# Designing a minibinder for an N-acetyltransferase domain-containing protein

The target is an N-acetyltransferase domain-containing protein from Bacteroidota.

Target sequence: MVEIIKANIYDHTILTEITKKSKAYWGYSNEQMEEWSDLLTIKEEYIKNNEIYKLLIDNSTVAYYSFFSINENTVKLDNLFVLPDEIGKGYGKLLMNDFIFIVKKNKTKRIILDADPNAQKFYESFGFSNIGQVETSIKDRFLPIMELKI

Starting binder sequence: MSREERRRELAREILRLVERYGAVYVLVGGWAYVPGGRPVTREELLEMLANVDVDDVELLPTPKRRI

Folding the sequences together gives this model.
Amino acid sequence: MVEIIKANIYDHTILTEITKKSKAYWGYSNEQMEEWSDLLTIKEEYIKNNEIYKLLIDNSTVAYYSFFSINENTVKLDNLFVLPDEIGKGYGKLLMNDFIFIVKKNKTKRIILDADPNAQKFYESFGFSNIGQVETSIKDRFLPIMELKI
Amino acid sequence: MSREERRRELAREILRLVERYGAVYVLVGGWAYVPGGRPVTREELLEMLANVDVDDVELLPTPKRRI
């Protein structure tokens, strides 16, 4: 059974696990993952300040996304992660479609995000355009800044 | 106000937003940049804004991310 439901503060541990495992899947070194550890930890405060939706397969959380409003017209998609063993099953697409549906219903005009370079093509497939880049903590690595107008 | 005065005011606002929120998307005619991961001086912002139409700038504050 596949469900997408709103996360709660008790999910901080499973959301942290998904975040760290999904980020590590791209091949970042253990040293880099340790440097990012605090930034990749989903704290209860984060859950209180963001809108977070989790995807459940047979009552197990395998993926999630999170967003917040920058202003009345613009939301930022902050996280979208799928457990590595569940990649390639269309769950990222399910989450993205759910996200776009919710924010359109809320009269959002624009979605902005900073994409991991490994995910740029995924976002382009939904109509996002690259409008700039931002530095990361890794030398010569940049995150594409991506925008979708709706 | 002169165009140079508007650039100075914009640079001050960008620095204020970075201090308050952590980062800011600076959207200029369909392009975006974010001040880098190190503290950005007022002089560096004025240089970045030198060729920008200051009437076509939108500021979107956001928490800072470095991953």

Every structure and binding outcome here is a computed prediction, and none has been measured.

## The binder's strands and C-terminal tail

Problem: How does Val18Ile + Tyr33Phe + Val34Ala + Pro63Arg compare with the starting binder?

Solution: The mutant comes out ahead in the prediction and becomes the best design so far. In the binder's tail, Arg63 keeps proline's contact with target Phe68 while adding a hydrogen bond to target Asn50 and a salt bridge to target Asp78. On the second strand, Ala34 still meets target Val134 and Phe33 only grazes the target; Ile18, in the first helix, makes no lasting contact. Arginine's reach and charge plausibly help, but no edit is isolated.

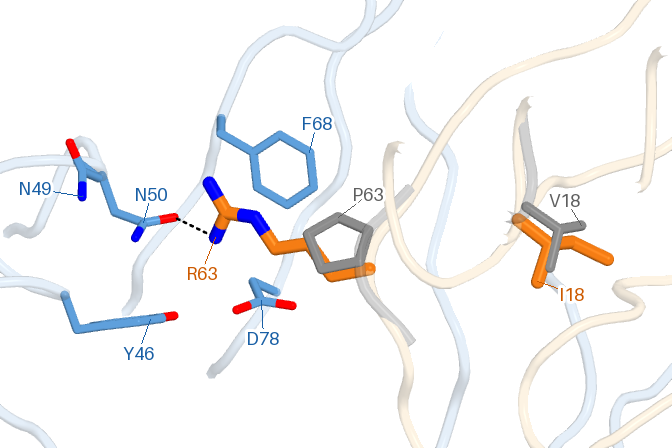
Pro63Arg and Val18Ile, with old side chains in gray, new ones in orange, and target Asn50, Phe68 and Asp78 in blue. These views use one predicted model apiece and draw its polar contacts as dashes; the discussion ignores those that don't recur across predictions.

Problem: What does Phe33Tyr + Ala34Met + Leu60Val + Arg63Pro do?

Solution: It is predicted to be very damaging and is discarded. No reliable bound arrangement emerges. The edits remove Arg63's polar side chain, shorten binder Leu60 where it meets target Ile70, and add bulk near target Val134; any of these could contribute.

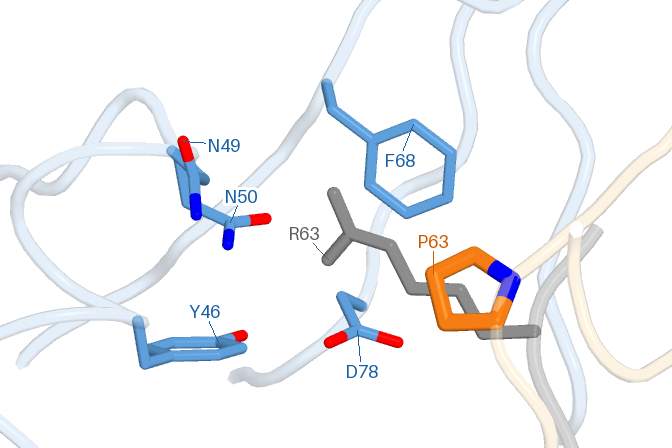
Arg63Pro beside target Asn50, Phe68 and Asp78.

Problem: How does Ala32Leu, on the second strand, fare?

Solution: It comes out far behind in the prediction, so alanine stays. Leucine keeps the backbone hydrogen bond and packing with target Ile131 and also reaches target Ile145, so the contacts do not explain the loss. Perhaps a larger side chain fits poorly where the two backbones meet.

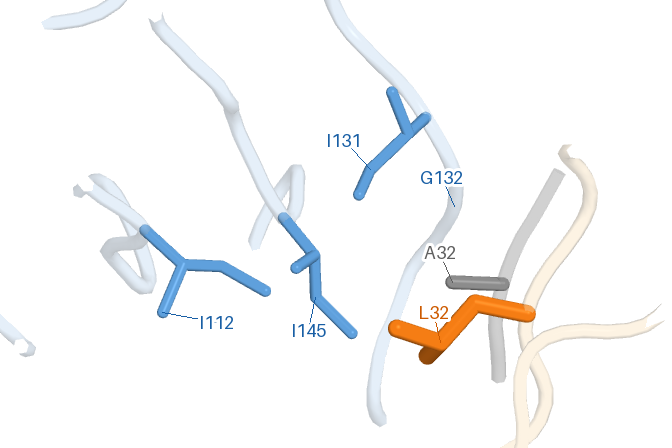
Ala32Leu among target Ile112, Ile131 and Ile145.

Problem: What follows from Arg65Gln in the tail?

Solution: The edit is predicted to be tolerated, with no clear gain, and is not kept. Arginine's bonds to target Asp78 and Asn79 give way to a hydrogen bond with target Asp114 and contact with target Val134. Binder Arg66 and Ile67 each lose a backbone hydrogen bond, while Arg66 gains contact with target Leu39. The tail seems to trade one set of interactions for another.

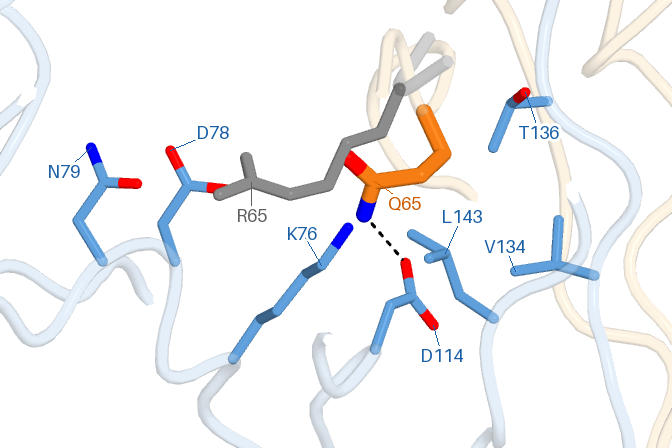
Arg65Gln with target Asp78, Asn79, Asp114 and Val134.

Problem: What is the effect of Tyr25Trp on the first strand?

Solution: This mutant falls far behind in the prediction and is dropped. Tyr25 lies against target Ile70, Ile112 and Ile145 and hydrogen-bonds to target Lys76 and Asp114. With tryptophan, the binder cannot be placed confidently. The larger ring, lacking a hydroxyl, probably mismatches this partly greasy, partly charged site.

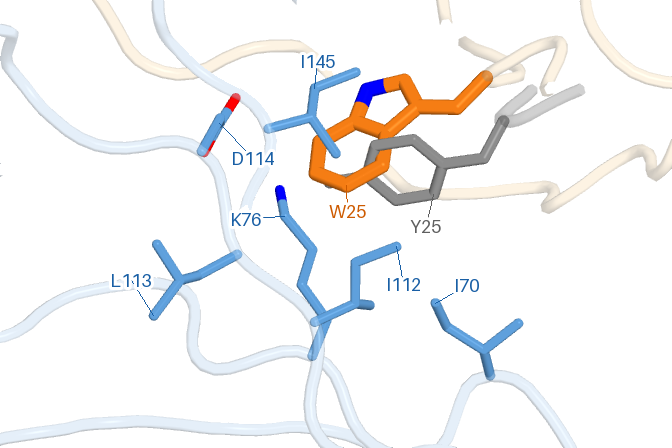
Tyr25Trp with target Lys76, Ile112, Asp114 and Ile145.

Problem: Where does Ala34Tyr + Ala50Ser + Arg66Met + Ile67Val land?

Solution: It lands behind in the prediction and is set aside. Met66 loses Arg66's backbone hydrogen bonds to target Ser137, the shorter Val67 no longer reaches target Leu40, and binder Tyr25 loses contact with target Ile70. Tyr34 still meets target Val134, and Ser50, in the second helix, stays off the interface. A looser tail is one possible cause.

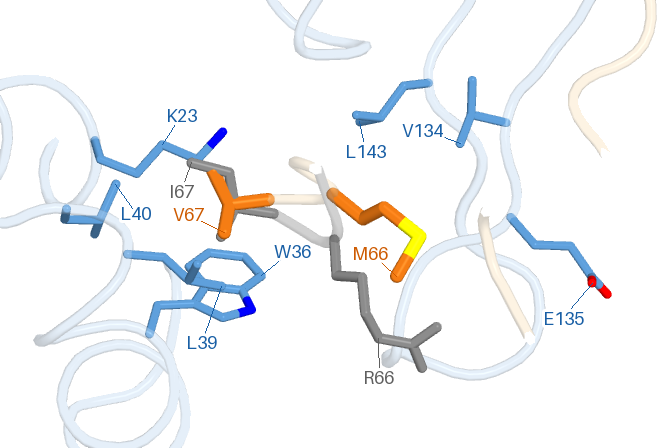
Ile67Val and Arg66Met near target Trp36, Leu39, Leu40 and Val134.

Problem: What happens with Tyr25Phe + Arg63Pro + Arg66Ala + Ile67Val?

Solution: The combination is predicted to be severely damaging and is not adopted. Without a hydroxyl, Phe25 makes no hydrogen bonds to target Lys76 or Asp114. The tail loses its bonds to target Asn50, Asp78, Asn79 and Ser137, along with packing against target Lys23 and Leu40. A new backbone bond from binder Ala32 to target Gln133 apparently cannot offset these combined losses.

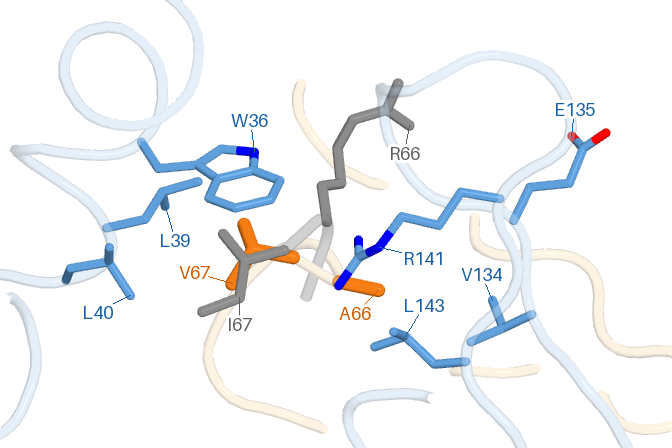
Ile67Val and Arg66Ala with target Trp36, Leu39, Val134 and Leu143.

## The sheet near target Ile131 and Arg110

Problem: How does the binder respond to Trp31Lys on its second strand?

Solution: The edit is predicted to be advantageous and joins the best design so far. Tryptophan only brushes target Ile131, and lysine likewise skims target Asn130 and Ile131. Binder Arg66 gains contact with target Val134 but loses a hydrogen bond to target Ser137. These shifts offer no clear explanation, though a flexible, polar side chain may suit the interface rim.

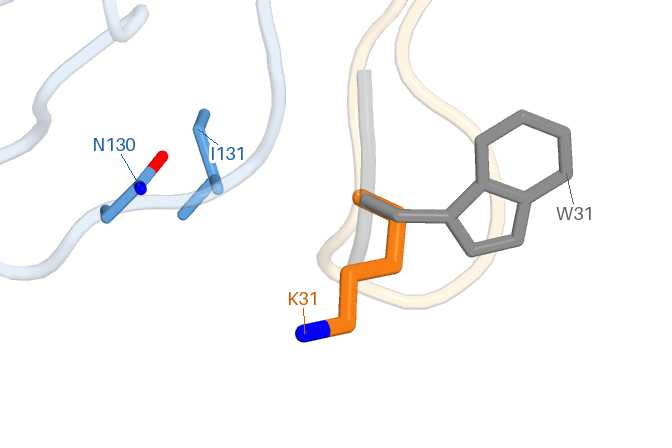
Trp31Lys beside target Asn130 and Ile131.

Problem: What does Glu58Asn do on the third strand?

Solution: It comes out behind in the prediction, and glutamate remains. Glu58 forms a salt bridge with target Arg110, whereas the shorter, neutral asparagine finds no steady partner. Binder Arg66 also shifts, but the lost charge pair is the likelier cause.

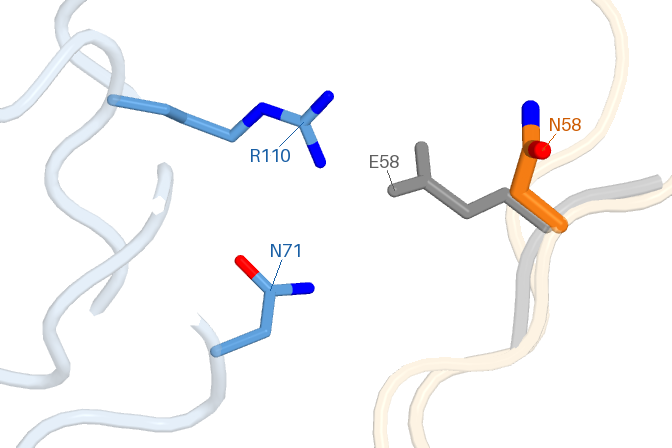
Glu58Asn with target Asn71 and Arg110.

Problem: How does Leu60Pro, on the same strand, compare?

Solution: Proline is predicted to be highly damaging, so leucine stays. Leu60 rests against target Ile70, while the mutant has no dependable docked position. Proline removes both leucine's nonpolar reach and a backbone hydrogen-bond donor, so it may distort the strand itself.

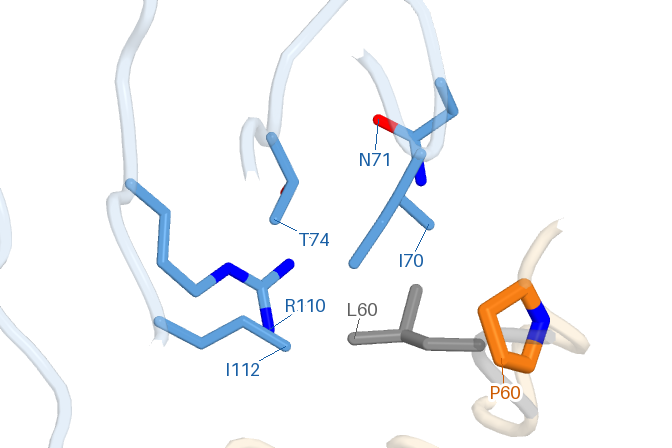
Leu60Pro near target Ile70, Thr74 and Ile112.

Problem: What comes of Lys31Asp + Ala32Trp + Ala34Tyr + Arg63Tyr?

Solution: The mutant trails far behind in the prediction and is rejected. Its complex is too uncertain to show new contacts. Tryptophan may crowd the backbone pairing with target Ile131, consistent with Ala32Leu. Reversing the charge at binder position 31, or replacing the arginine that bonds to target Asn49 and Asn50, could also matter.

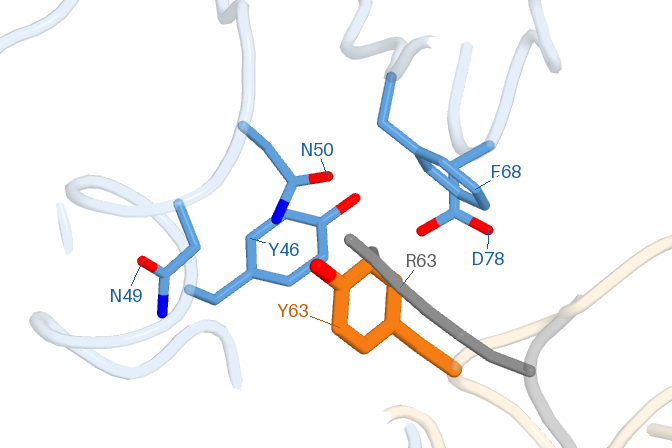
Arg63Tyr beside target Asn49, Asn50 and Phe68.

Problem: What is the outcome of Leu27Lys on the first strand?

Solution: It comes out about level in the prediction and is not carried forward. Leucine only grazes target Arg110 and Glu147. Lysine forms a salt bridge with that glutamate but also approaches the positive target residues Arg110 and Lys149, so attraction and repulsion may cancel. Binder Ala32 also loses contact with target Ile145.

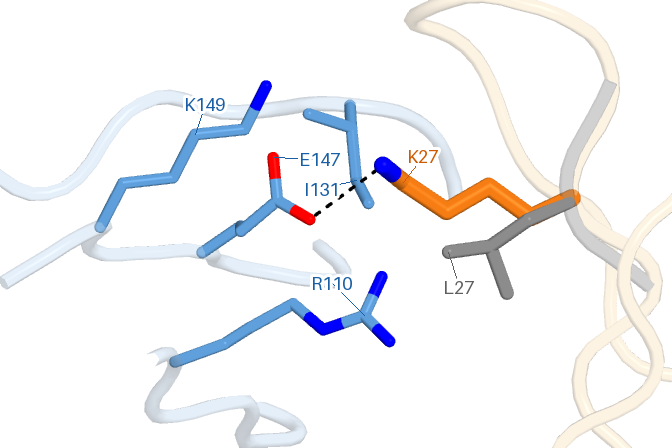
Leu27Lys among target Arg110, Glu147 and Lys149.

Problem: How does Tyr25Ala fare?

Solution: It is predicted to be very damaging, and tyrosine is retained. No trustworthy complex results. Alanine offers neither a ring to cover the target's isoleucines nor a hydroxyl for target Lys76 and Asp114. Together with Tyr25Trp, this suggests that the site favors tyrosine's particular shape and chemistry.

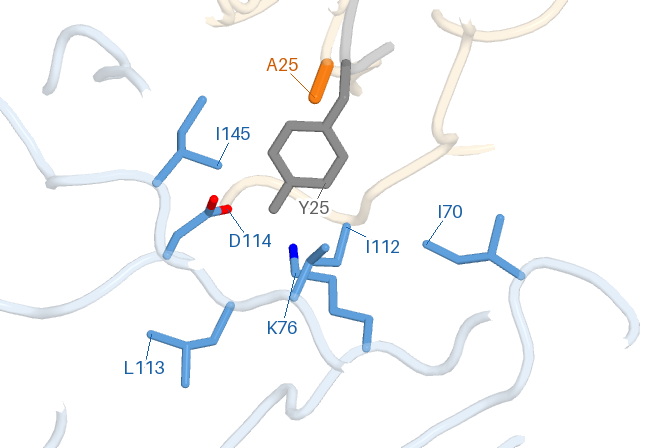
Tyr25Ala with target Ile70, Lys76, Ile112 and Asp114.

Problem: What does Leu27Ile do?

Solution: Isoleucine is predicted to be tolerated, without an advantage, so leucine remains. Light contact with target Arg110 and Glu147 becomes light contact with target Arg110 and Ile112, and binder Arg66 leaves target Val134. As with lysine, the result suggests that binder position 27 contributes little.

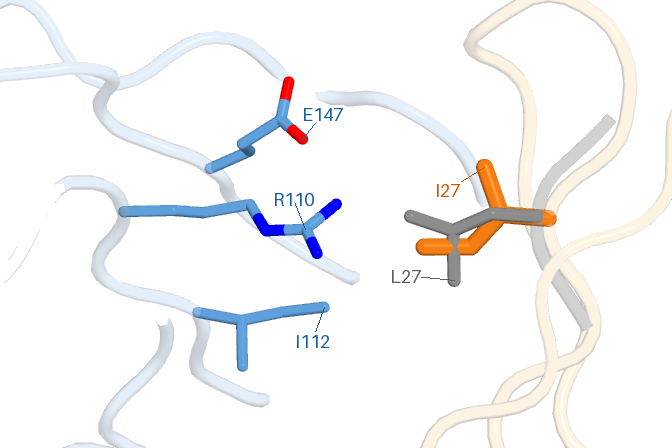
Leu27Ile near target Arg110, Ile112 and Glu147.

Problem: What is the effect of Pro35Val on the second strand?

Solution: Valine comes out ahead in the prediction and enters the best design so far. Neither residue touches the target steadily, but binder Pro61 now meets target Ile70, while binder Arg66 loses contact with target Val134. Valine suits strands better than proline does, so it may help indirectly by settling the sheet.

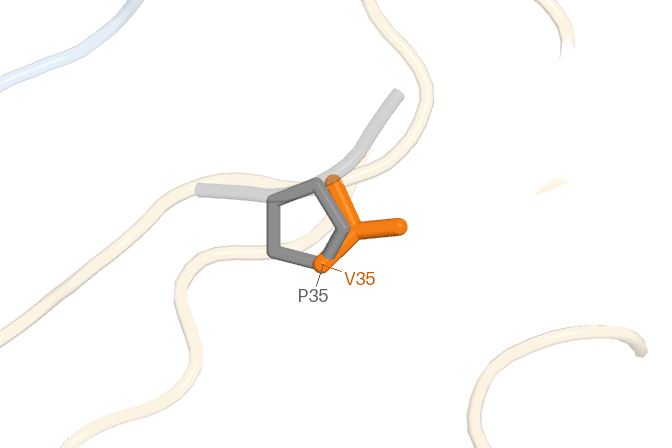
Pro35Val, with no target residue near enough to draw.

## The sheet and tail together

Problem: How does Glu13Arg + Tyr25Phe + Lys31Asp + Arg66Ala compare?

Solution: The prediction puts it far behind, and it is discarded. Phe25 keeps some packing but loses the hydrogen bonds to target Lys76 and Asp114, and binder Thr62 also releases that lysine. Ala66 loses the bonds to target Ser137, Asp31 only skims target Ile131, and Arg13, in the first helix, has no steady partner. The missing hydrogen bonds probably matter, though the edits cannot be separated.

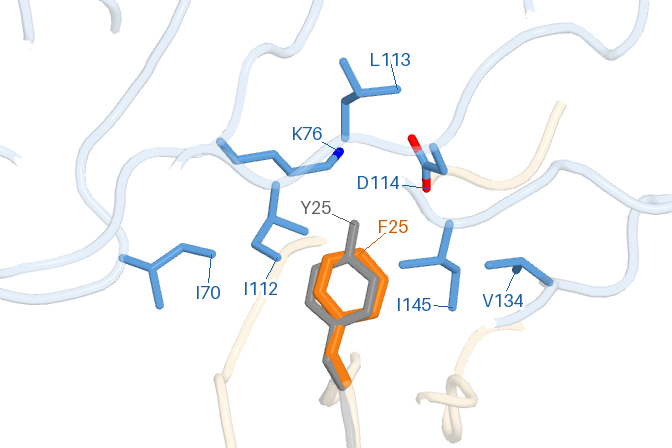
Tyr25Phe with target Lys76, Ile112, Asp114 and Ile145.

Problem: What happens with Leu27Phe + Lys31Glu + Ala32Val + Ile67Val?

Solution: Together these edits are predicted to be severely damaging, and none is kept. Phe27 gains packing against target Ile112 and Ile131, and Val67 retains isoleucine's contacts. However, Val32 loses the backbone bond to target Ile131, Glu31 only brushes that residue, and binder Tyr25 no longer rests against target Lys76. Added bulk may disturb the strand pairing, but no single edit can be blamed.

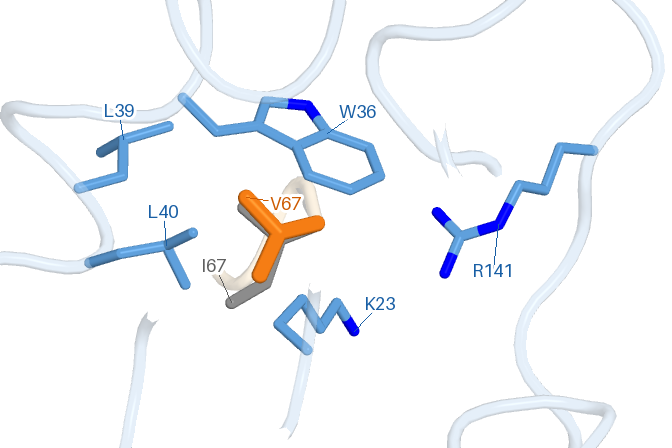
Ile67Val among target Lys23, Trp36, Leu39, Leu40 and Arg141.

Problem: Where does Tyr25Phe + Glu58Arg + Arg66Ala + Ile67Val stand?

Solution: It comes out far behind in the prediction and is dropped. With no reliable bound structure, the cause can only be inferred. Arg58 would bring a like charge toward target Arg110, Phe25 lacks the bonding hydroxyl, and both tail edits shorten side chains at the interface.

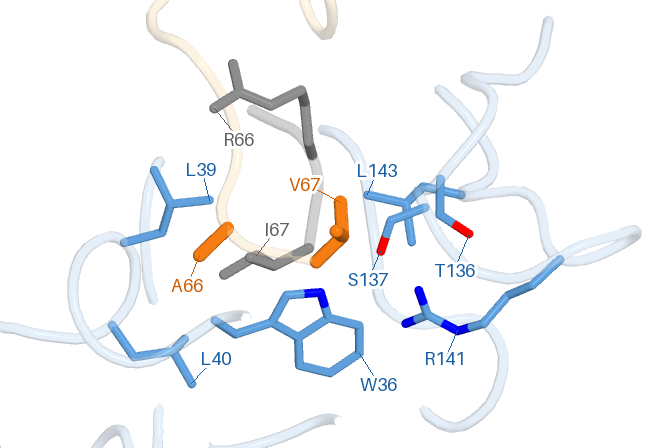
Ile67Val and Arg66Ala near target Trp36, Leu39, Ser137 and Arg141.

## What this target wants from a binder

The best design overall carries Val18Ile + Trp31Lys + Tyr33Phe + Val34Ala + Pro35Val + Pro63Arg. It comes out far ahead of the starting binder in the prediction, with a confidently modelled interface.

Final binder sequence: MSREERRRELAREILRLIERYGAVYVLVGGKAFAVGGRPVTREELLEMLANVDVDDVELLPTRKRRI

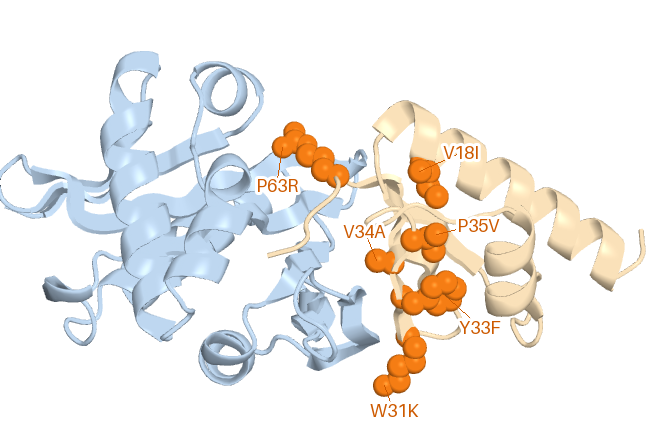
The final complex, with the target in pale blue, the binder in pale orange and side chains that differ from the start as orange spheres.

On the binder's sheet, the predictions favor tyrosine at position 25, which covers target Ile112 and Ile145 while hydrogen-bonding to target Lys76 and Asp114. They also favor a small residue at 32, where the backbone pairs with target Ile131, an acidic residue at 58 facing target Arg110, and a nonpolar, strand-compatible residue at 60 against target Ile70. Lysine is preferred to tryptophan at 31 and valine to proline at 35, while 27 accepts leucine, isoleucine or lysine.

In the binder's tail, the favored design has Arg63 bonding to target Asn49 and Asn50, the backbone of Arg66 paired with target Ser137, and the hydrophobic Ile67 against target Trp36, Leu39 and Leu40. Support for these three comes only from combined edits. Binder position 65 accepts either arginine or glutamine.

The predictions argue against replacing binder Tyr25, enlarging Ala32, removing the negative charge at 58 or putting proline at 60.